# Nanobody mutants against an Aliiroseovarius response regulator

Target, an Aliiroseovarius response regulator (possibly one domain of it): MVTVVYVDDETVICDEVRDALSYLPCNAHVFDDSHDCWEFLEKCDGKVDVLIADLMMPKLNGAELIQLCLASFGGSIKYVLISGRMETGESIRRILPNLDRVMSKPIKTAEFAKIVEAAS

Starting nanobody, numbered sequentially along the chain: QVQLVESGGGLVQAGGSLRLSCAASGFTFNIQVAGWYRQAPGKEREFVAAIIWLSGSTYYADSVKGRFTISRDNAKNTVYLQMNSLKPEDTAVYYCAVYAVDRYNPRKSYTYWGQGTQVTVSS

Structure prediction before any mutation:
């Protein structure tokens, strides 16, 4: 079963994502704090299939979190970056070429289903 | 050819200090993140510290906060770990790792690991 990690500092969005992922065949872990997310990933030695991270988060932003994961766990995780603006997210892809996908908010349940299916 | 060479390990008494270095040689990559990890006999490797190369932002495991400091020298492609107030439970092989992007083809990236340096803290 696919393990999906989602992180976004907006708690309301995390609640919506948690609900959306509950309908999909995955083990979902949703965090509203990027440090909590990093702590989880460190403790499981990055043994997850997908990390979906919002770009704009305080302290440890989504791009920095993904870079830390690449250094710590290598390239086995599929990385999805979420940005409020697609142009900003694509600019980040030039710096982070290992991203599997860049997406813009709001994220529909069908997009989560595609991510889960591609990781299966 | 990329090589990461750790140095600075050794035997030290509890309460002492060591400074580890990890020099990246023989490659033309742009380092994005560098970090230190450690593994004691019979235990899983654990995260110690990391630095985001461009911003200089640092992250530490709770067990080393306030005692260890990670830093880097961009001109030398070298990352350091200053270890103060060492405890016997810090005894481990310390590994550096870097995530780097190819300078000539930025769509290529790699994670490299050093061979490790032994740190032994006696009581």
């Amino acid at each position: 079963m696919v393990t999906v990690v989602y992180v976004d500092d907006e708690t309301v969005i995390c609640d919506e994502v948690r609900d959306a992922l509950s309908y999909l065949p995955c083990n979902a872990h949703v965090f509203d704090d990027s440090h909590d997310c990093w702590e989880f990933l460190e403790k499981c030695d990055g043994k997850v299939d997908v990390l979906i991270a919002d770009l704009m988060m305080p302290k440890l932003n989504g791009a920095e979190l993904i870079q830390l994961c690449l250094a710590s766990f290598g390239g086995s995780i599929k990385y999805v970056l979420i940005s409020g603006r697609m142009e900003t997210g694509e600019s980040i892809r030039r710096i982070l070429p290992n991203l599997d996908r860049v997406m813009s908010k709001p994220i529909k349940t069908a997009e989560f289903a595609k991510i889960v299916e591609a990781a299966s | 050819q990329v090589q990461l060479v750790e140095s600075g390990g050794g035997l030290v008494q509890a309460g002492g200090s060591l400074r580890l270095s990890c020099a990246a040689s023989g490659f033309t990559f742009n380092i994005q993140v560098a970090g230190w990890y450690r593994q004691a006999p019979g235990k899983e490797r654990e995260f110690v510290a990391a630095i985001i190369w461009l911003s200089g932002s640092t992250y530490y495991a709770d067990s080393v906060k306030g005692r260890f400091t990670i830093s880097r020298d961009n001109a030398k492609n070298t990352v350091y770990l200053q270890m103060n107030s060492l405890k016997p439970e810090d005894t481990a092989v310390y590994y550096c790792a870097v995530y780097a992007v190819d300078r000539y083809n930025p769509r290529k990236s790699y994670t490299y690991w050093g061979q490790g340096t032994q740190v032994t803290v006696s009581s």

All structures and binding effects described here were predicted by computation, and none was measured.

## 1. Y99F/S109R

Y99F/S109R, in CDR3, rendered the nanobody less sticky toward the target than the starting design, as predicted. Originally, Tyr99 lay against target Leu70 and Ala71, and both Tyr99 and Ser109 hydrogen-bonded to target Asn98. The mutant lacked both hydroxyls and could not be docked reliably, leaving each mutation's role unclear.

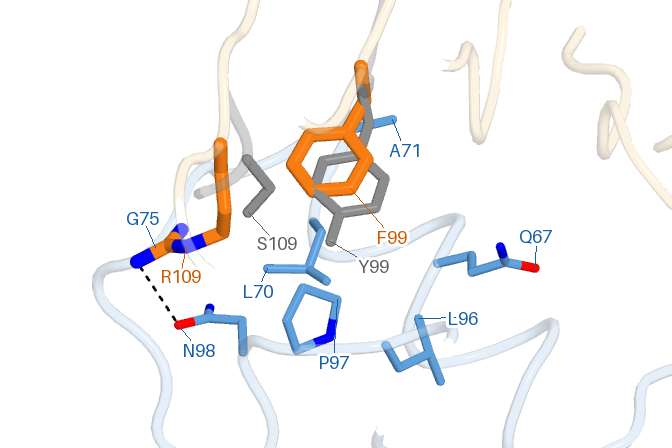
Y99F/S109R near target Leu70, Ala71 and Asn98, with old side chains gray, new ones orange and target residues blue. Here and below, any dashes link polar atoms that lie close in one sampled model; the text follows the consensus of the predictions, so the two can differ.

## 2. P106T/S109G

The computed binding of P106T/S109G was stronger than that of the starting design, and both CDR3 mutations were retained. Thr106, like the proline, only grazed target Pro97, while Gly109 gave up the serine's hydrogen bond to target Asn98. However, the nanobody's Tyr99 now packed against Asn98, and its framework Tyr37 gained a hydrogen bond to the target's Ser72 backbone. The loop may have settled more favorably, though neither mutation was tested alone.

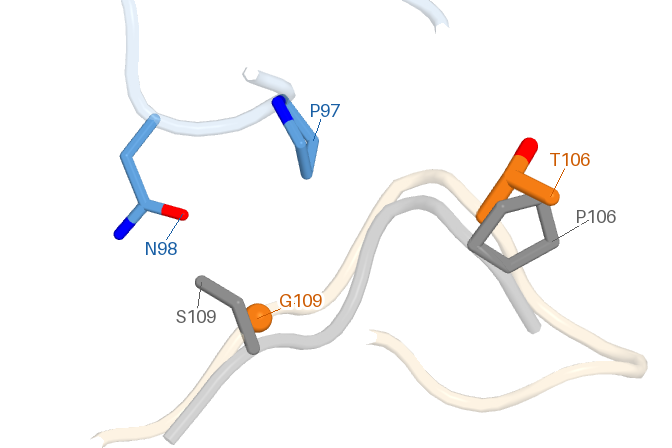
P106T/S109G beside target Pro97 and Asn98.

## 3. Y99F

Relative to the best design so far, Y99F made the nanobody a poorer predicted binder. Phenylalanine preserved the packing against target Leu70, Ala71 and Asn98 but could not hydrogen-bond to Asn98. The hydroxyl therefore seemed useful when an aromatic ring occupied this position.

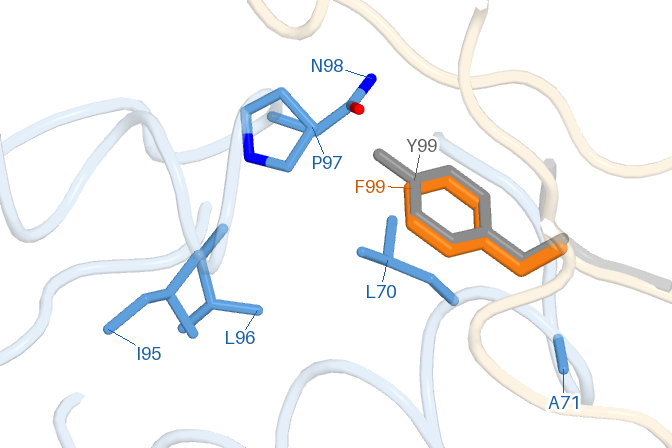
Y99F with target Leu70, Ala71 and Asn98.

## 4. I52E/Y99N

Modelled engagement of the target by I52E/Y99N waned sharply. In CDR2, Ile52 had rested on target Gln67, while Tyr99 had covered target Leu70 and Ala71. No dependable complex emerged. Glutamate may have been repelled by nearby target Glu64, and asparagine offered little nonpolar surface.

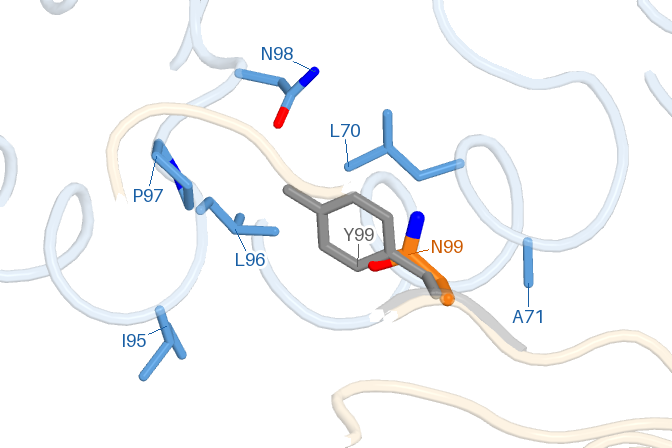
Overlay of Y99N near target Leu70, Ala71 and Asn98.

## 5. Y59H/Y99I

Y59H/Y99I was predicted to leave the nanobody far less sticky toward the target. Tyr59, in CDR2, had contacted target Leu60 and Leu68 and hydrogen-bonded to target Glu64. Both tyrosines gave way to smaller residues, possibly underfilling two sites at once, but the mutant's placement was too uncertain to tell.

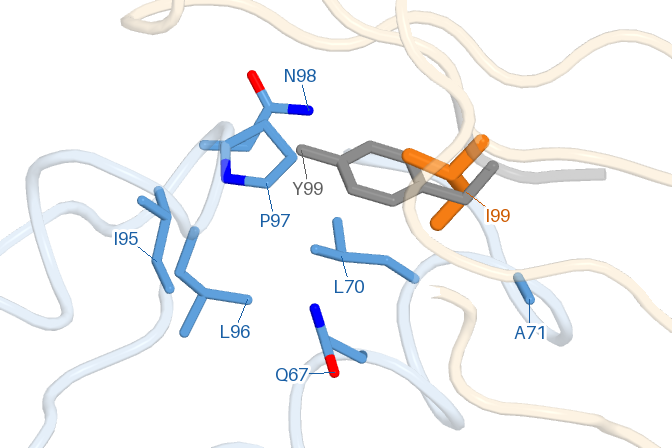
Y99I near target Leu70, Ala71 and Asn98.

## 6. I52P/Y99F

For I52P/Y99F, predicted binding was much weaker than that of the best design so far, and no trustworthy binding mode was found. Y99F alone had cost less, suggesting an added penalty from proline, which may have distorted CDR2 where Ile52 met target Gln67.

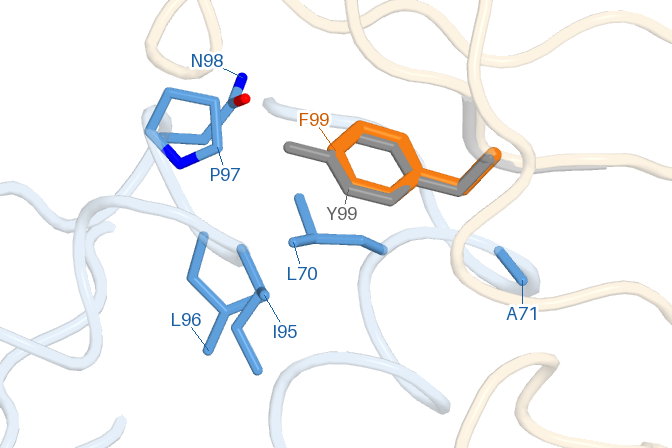
Overlay of Y99F near target Leu70, Ala71 and Asn98.

## 7. Y59F/Y99N

Y59F/Y99N produced a much poorer predicted binder. Phe59 lost the hydrogen bond to target Glu64 but added target His35 and Trp38 to its leucine contacts, and the nanobody's Ile52 shifted from target Gln67 to Glu64. Asn99 only brushed target Leu70 and Ala71 and no longer bonded to Asn98. Lost coverage there was a plausible, though unisolated, cause.

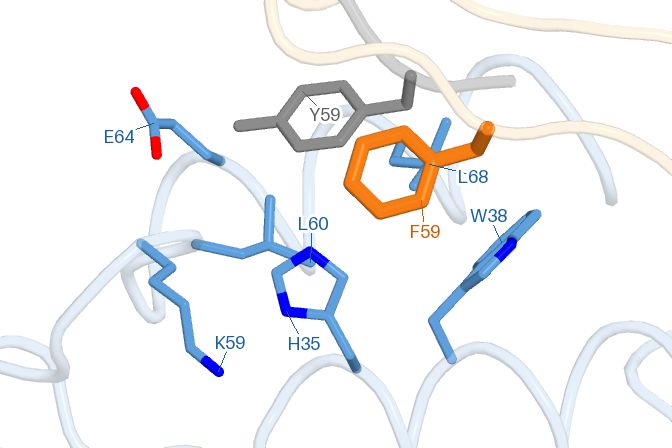
Y59F among target His35, Trp38, Leu60, Glu64 and Leu68.

## 8. Y59W/Y99L

Predicted engagement of the target by Y59W/Y99L intensified, and both mutations were carried forward. Trp59 spread across target His35, Trp38, Lys59, Leu60 and Leu68, while Leu99 kept target Leu70 and Ala71 covered. The nanobody's Gln32 gained packing on target Pro97, and its Phe47 gained target Leu68 and a backbone hydrogen bond to Glu42. Broader packing apparently outweighed the lost hydrogen bonds to target Glu64, Asn98 and the Ser72 backbone.

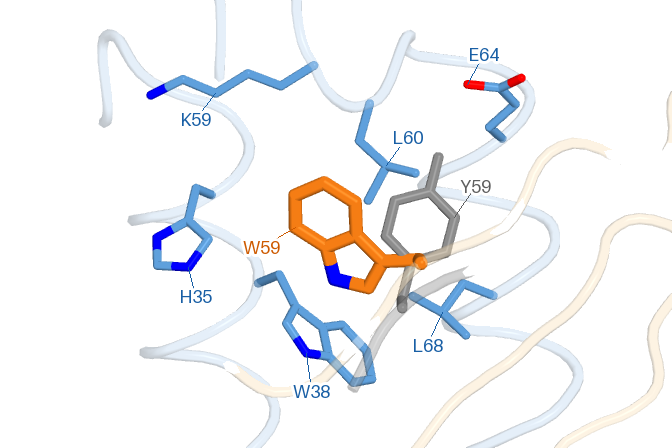
Y59W among target His35, Trp38, Lys59, Leu60 and Leu68.

## 9. L99M

In the model, L99M rendered the nanobody far less sticky toward the target. Methionine retained target Leu70 and Ala71 and also reached Pro97. Elsewhere, however, the nanobody's Trp59 lost target Trp38, and its Thr111 lost a hydrogen bond to the target's Ala71 backbone. The longer, more flexible side chain may have shifted the interface.

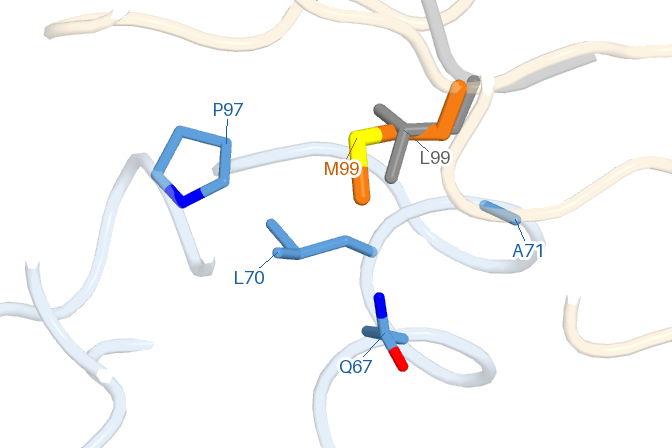
L99M beside target Leu70, Ala71 and Pro97.

## 10. I52R

The computed binding of I52R was far weaker than that of the best design so far. Although arginine could in principle pair with target Glu64, replacing the isoleucine that lay against target Gln67 yielded no reliable complex. A long, charged side chain may have been hard to bury here.

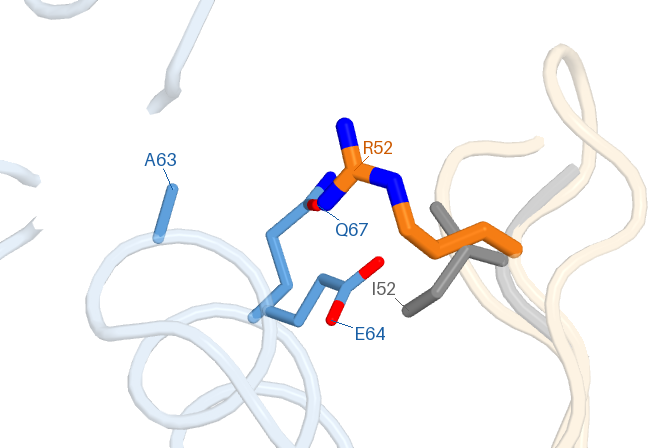
Overlay of I52R near target Ala63, Glu64 and Gln67.

## 11. I52F

I52F made the nanobody a much better predicted binder and was retained. Whereas isoleucine had packed only on target Gln67, phenylalanine contacted Leu60, Glu64, Gln67 and Leu68. The ring probably filled a partly nonpolar site more completely. This gain came despite the nanobody's Val33 losing target Ala71 and its Ser57 losing a hydrogen bond to target Glu64.

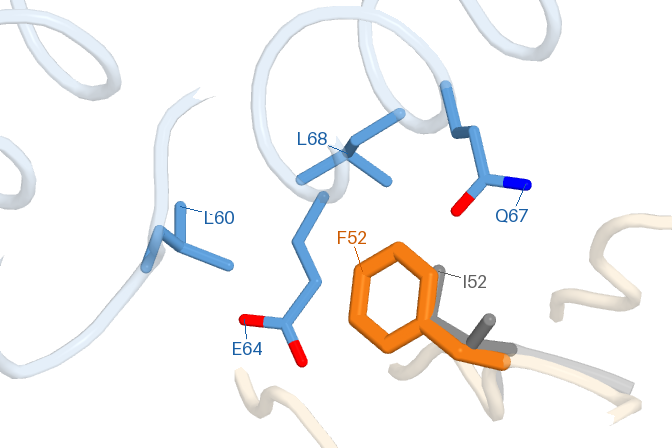
I52F among target Leu60, Glu64, Gln67 and Leu68.

## 12. T111W

Modelled engagement of the target by T111W fell steeply. Thr111, in CDR3, had hydrogen-bonded to the backbone of target Leu70 and Ala71 and nestled against Ala71. Tryptophan lacked the hydroxyl and was probably too bulky for so close an approach; the mutant could not be placed with confidence.

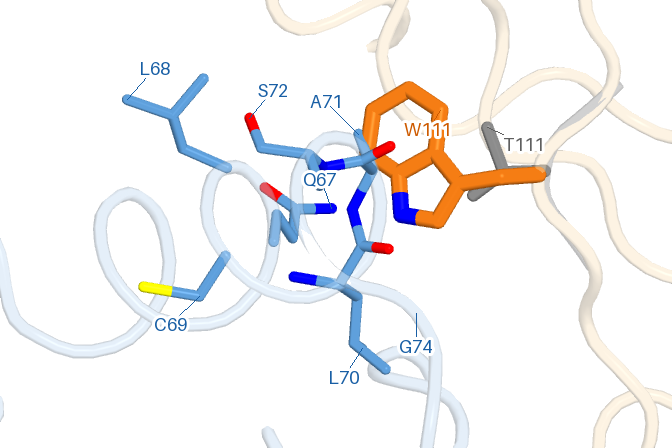
Overlay of T111W near target Leu70, Ala71 and Ser72.

## 13. W59I

W59I was predicted to make the nanobody less sticky toward the target. Isoleucine kept target Trp38, Leu60 and Leu68 but lost His35 and Lys59. The nanobody's Asp62 and Thr111 lost hydrogen bonds to target His35 and the Ala71 backbone, respectively, although its Thr106 gained one to the target's Arg94 backbone. This broad patch seemed to prefer a larger, flatter side chain.

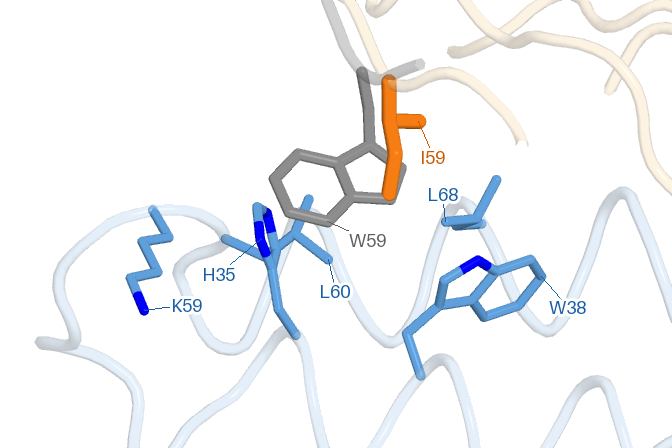
W59I among target His35, Trp38, Lys59, Leu60 and Leu68.

## 14. Q32W/W59Q

For Q32W/W59Q, computed binding was far weaker than that of the best design so far. Gln32, in CDR1, had hydrogen-bonded to target Gln67 and touched Pro97, while Trp59 had covered the patch around target Leu60. Either added bulk at the polar contact or loss of the aromatic cover could explain the absence of a credible complex.

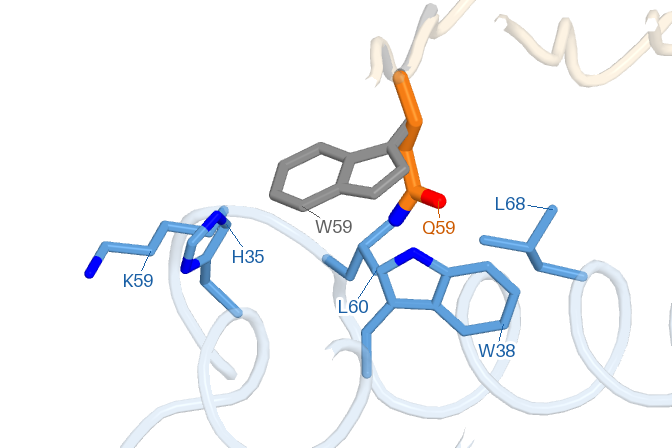
Overlay of W59Q near target His35, Trp38, Leu60 and Leu68.

## 15. Q32M/G109I

Q32M/G109I gave a far poorer predicted binder, which docked differently. Met32 left target Gln67 and Pro97 for Leu55, Met56 and Asn61. Ile109 met target Leu55 and Thr88, whereas the glycine backbone had hydrogen-bonded to target Asn98. Replacing a polar side chain and a glycine with hydrophobic residues may have disfavored the original orientation.

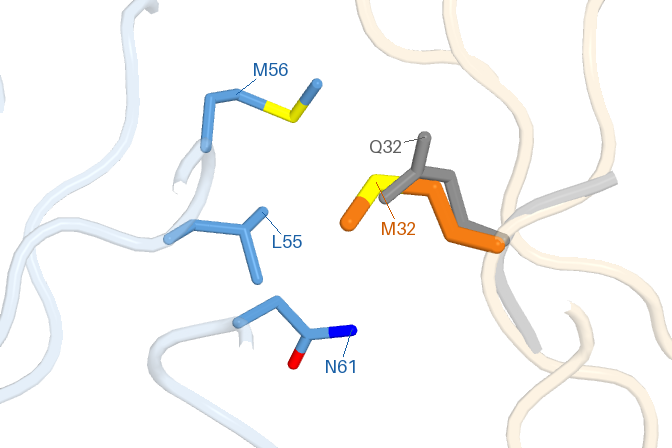
Overlay of Q32M near target Leu55, Met56 and Asn61.

## 16. V33L/W59Y

Predicted engagement of the target by V33L/W59Y persisted essentially unchanged, and the mutations were not kept. In CDR1, Leu33 added target Leu68 to valine's Gln67 contact, but the nanobody's Phe52 lost Leu68. Tyr59 retained target Trp38, Leu60 and Leu68, lost Lys59 and exchanged packing on His35 for a hydrogen bond. Gains and losses apparently balanced.

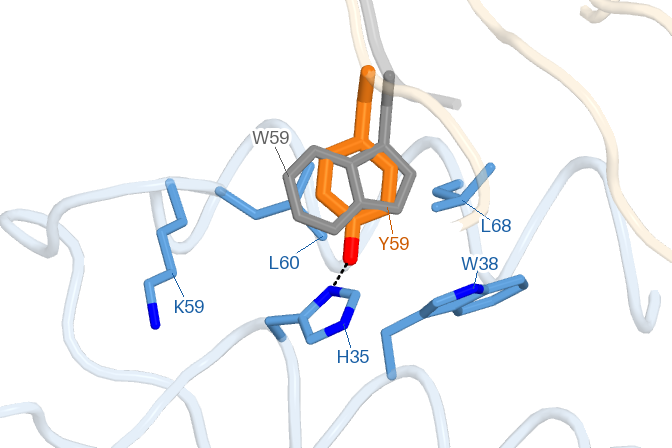
W59Y among target His35, Trp38, Lys59, Leu60 and Leu68.

## 17. R107H/G109S

R107H/G109S left the nanobody about as sticky toward the target in the model and was not adopted. In CDR3, the backbones of Arg107 and Gly109 had both hydrogen-bonded to target Asn98. Ser109 maintained a bond to Asn98, but His107 only skimmed target Pro97, and the nanobody's Gln32 lost target Gln67 and Pro97. The contacts did not explain why these losses cost so little.

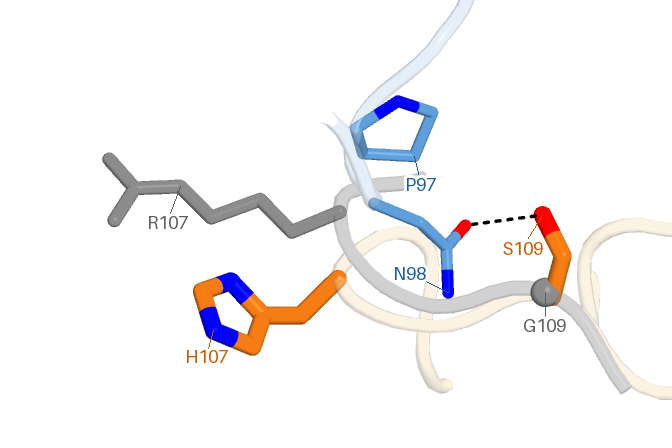
R107H/G109S beside target Pro97 and Asn98.

## Final design and target preferences

The best design overall carried I52F/Y59W/Y99L/P106T/S109G. Its interface was confidently modelled, and its predicted binding was far stronger than that of the starting nanobody.

Final sequence: QVQLVESGGGLVQAGGSLRLSCAASGFTFNIQVAGWYRQAPGKEREFVAAIFWLSGSTWYADSVKGRFTISRDNAKNTVYLQMNSLKPEDTAVYYCAVLAVDRYNTRKGYTYWGQGTQVTVSS

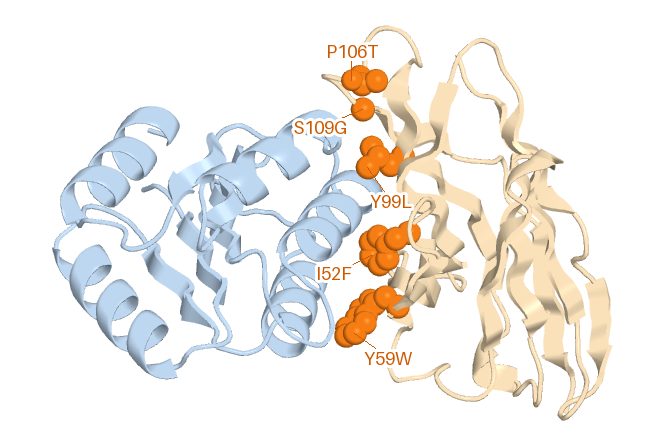
The final complex, with the target pale blue, the nanobody pale orange and side chains differing from the start as orange spheres.

The predictions favored aromatic residues in CDR2 over target Leu60 and Leu68. Phenylalanine at nanobody position 52 gave the clearest single-mutation gain. Position 59 suited tryptophan, which also reached target His35 and Trp38, although tyrosine was comparable alongside V33L.

In CDR3, position 99 was best served by covering target Leu70 and Ala71, with leucine, introduced together with Trp59, or earlier with a hydrogen-bonding tyrosine. Small residues, glycine or serine, suited position 109 beside target Asn98, and Thr111 supplied a compact polar contact to the target backbone. Framework Tyr37 and Phe47, never varied, supported the interface at target Ser72 and Trp38, respectively.

The predictions disfavored arginine at nanobody position 52, isoleucine at 59, methionine or phenylalanine at 99, and tryptophan at 111. Glutamate or proline at 52, histidine or glutamine at 59, asparagine or isoleucine at 99, and large replacements at 32 or 109 also fared poorly, but were tested only in pairs.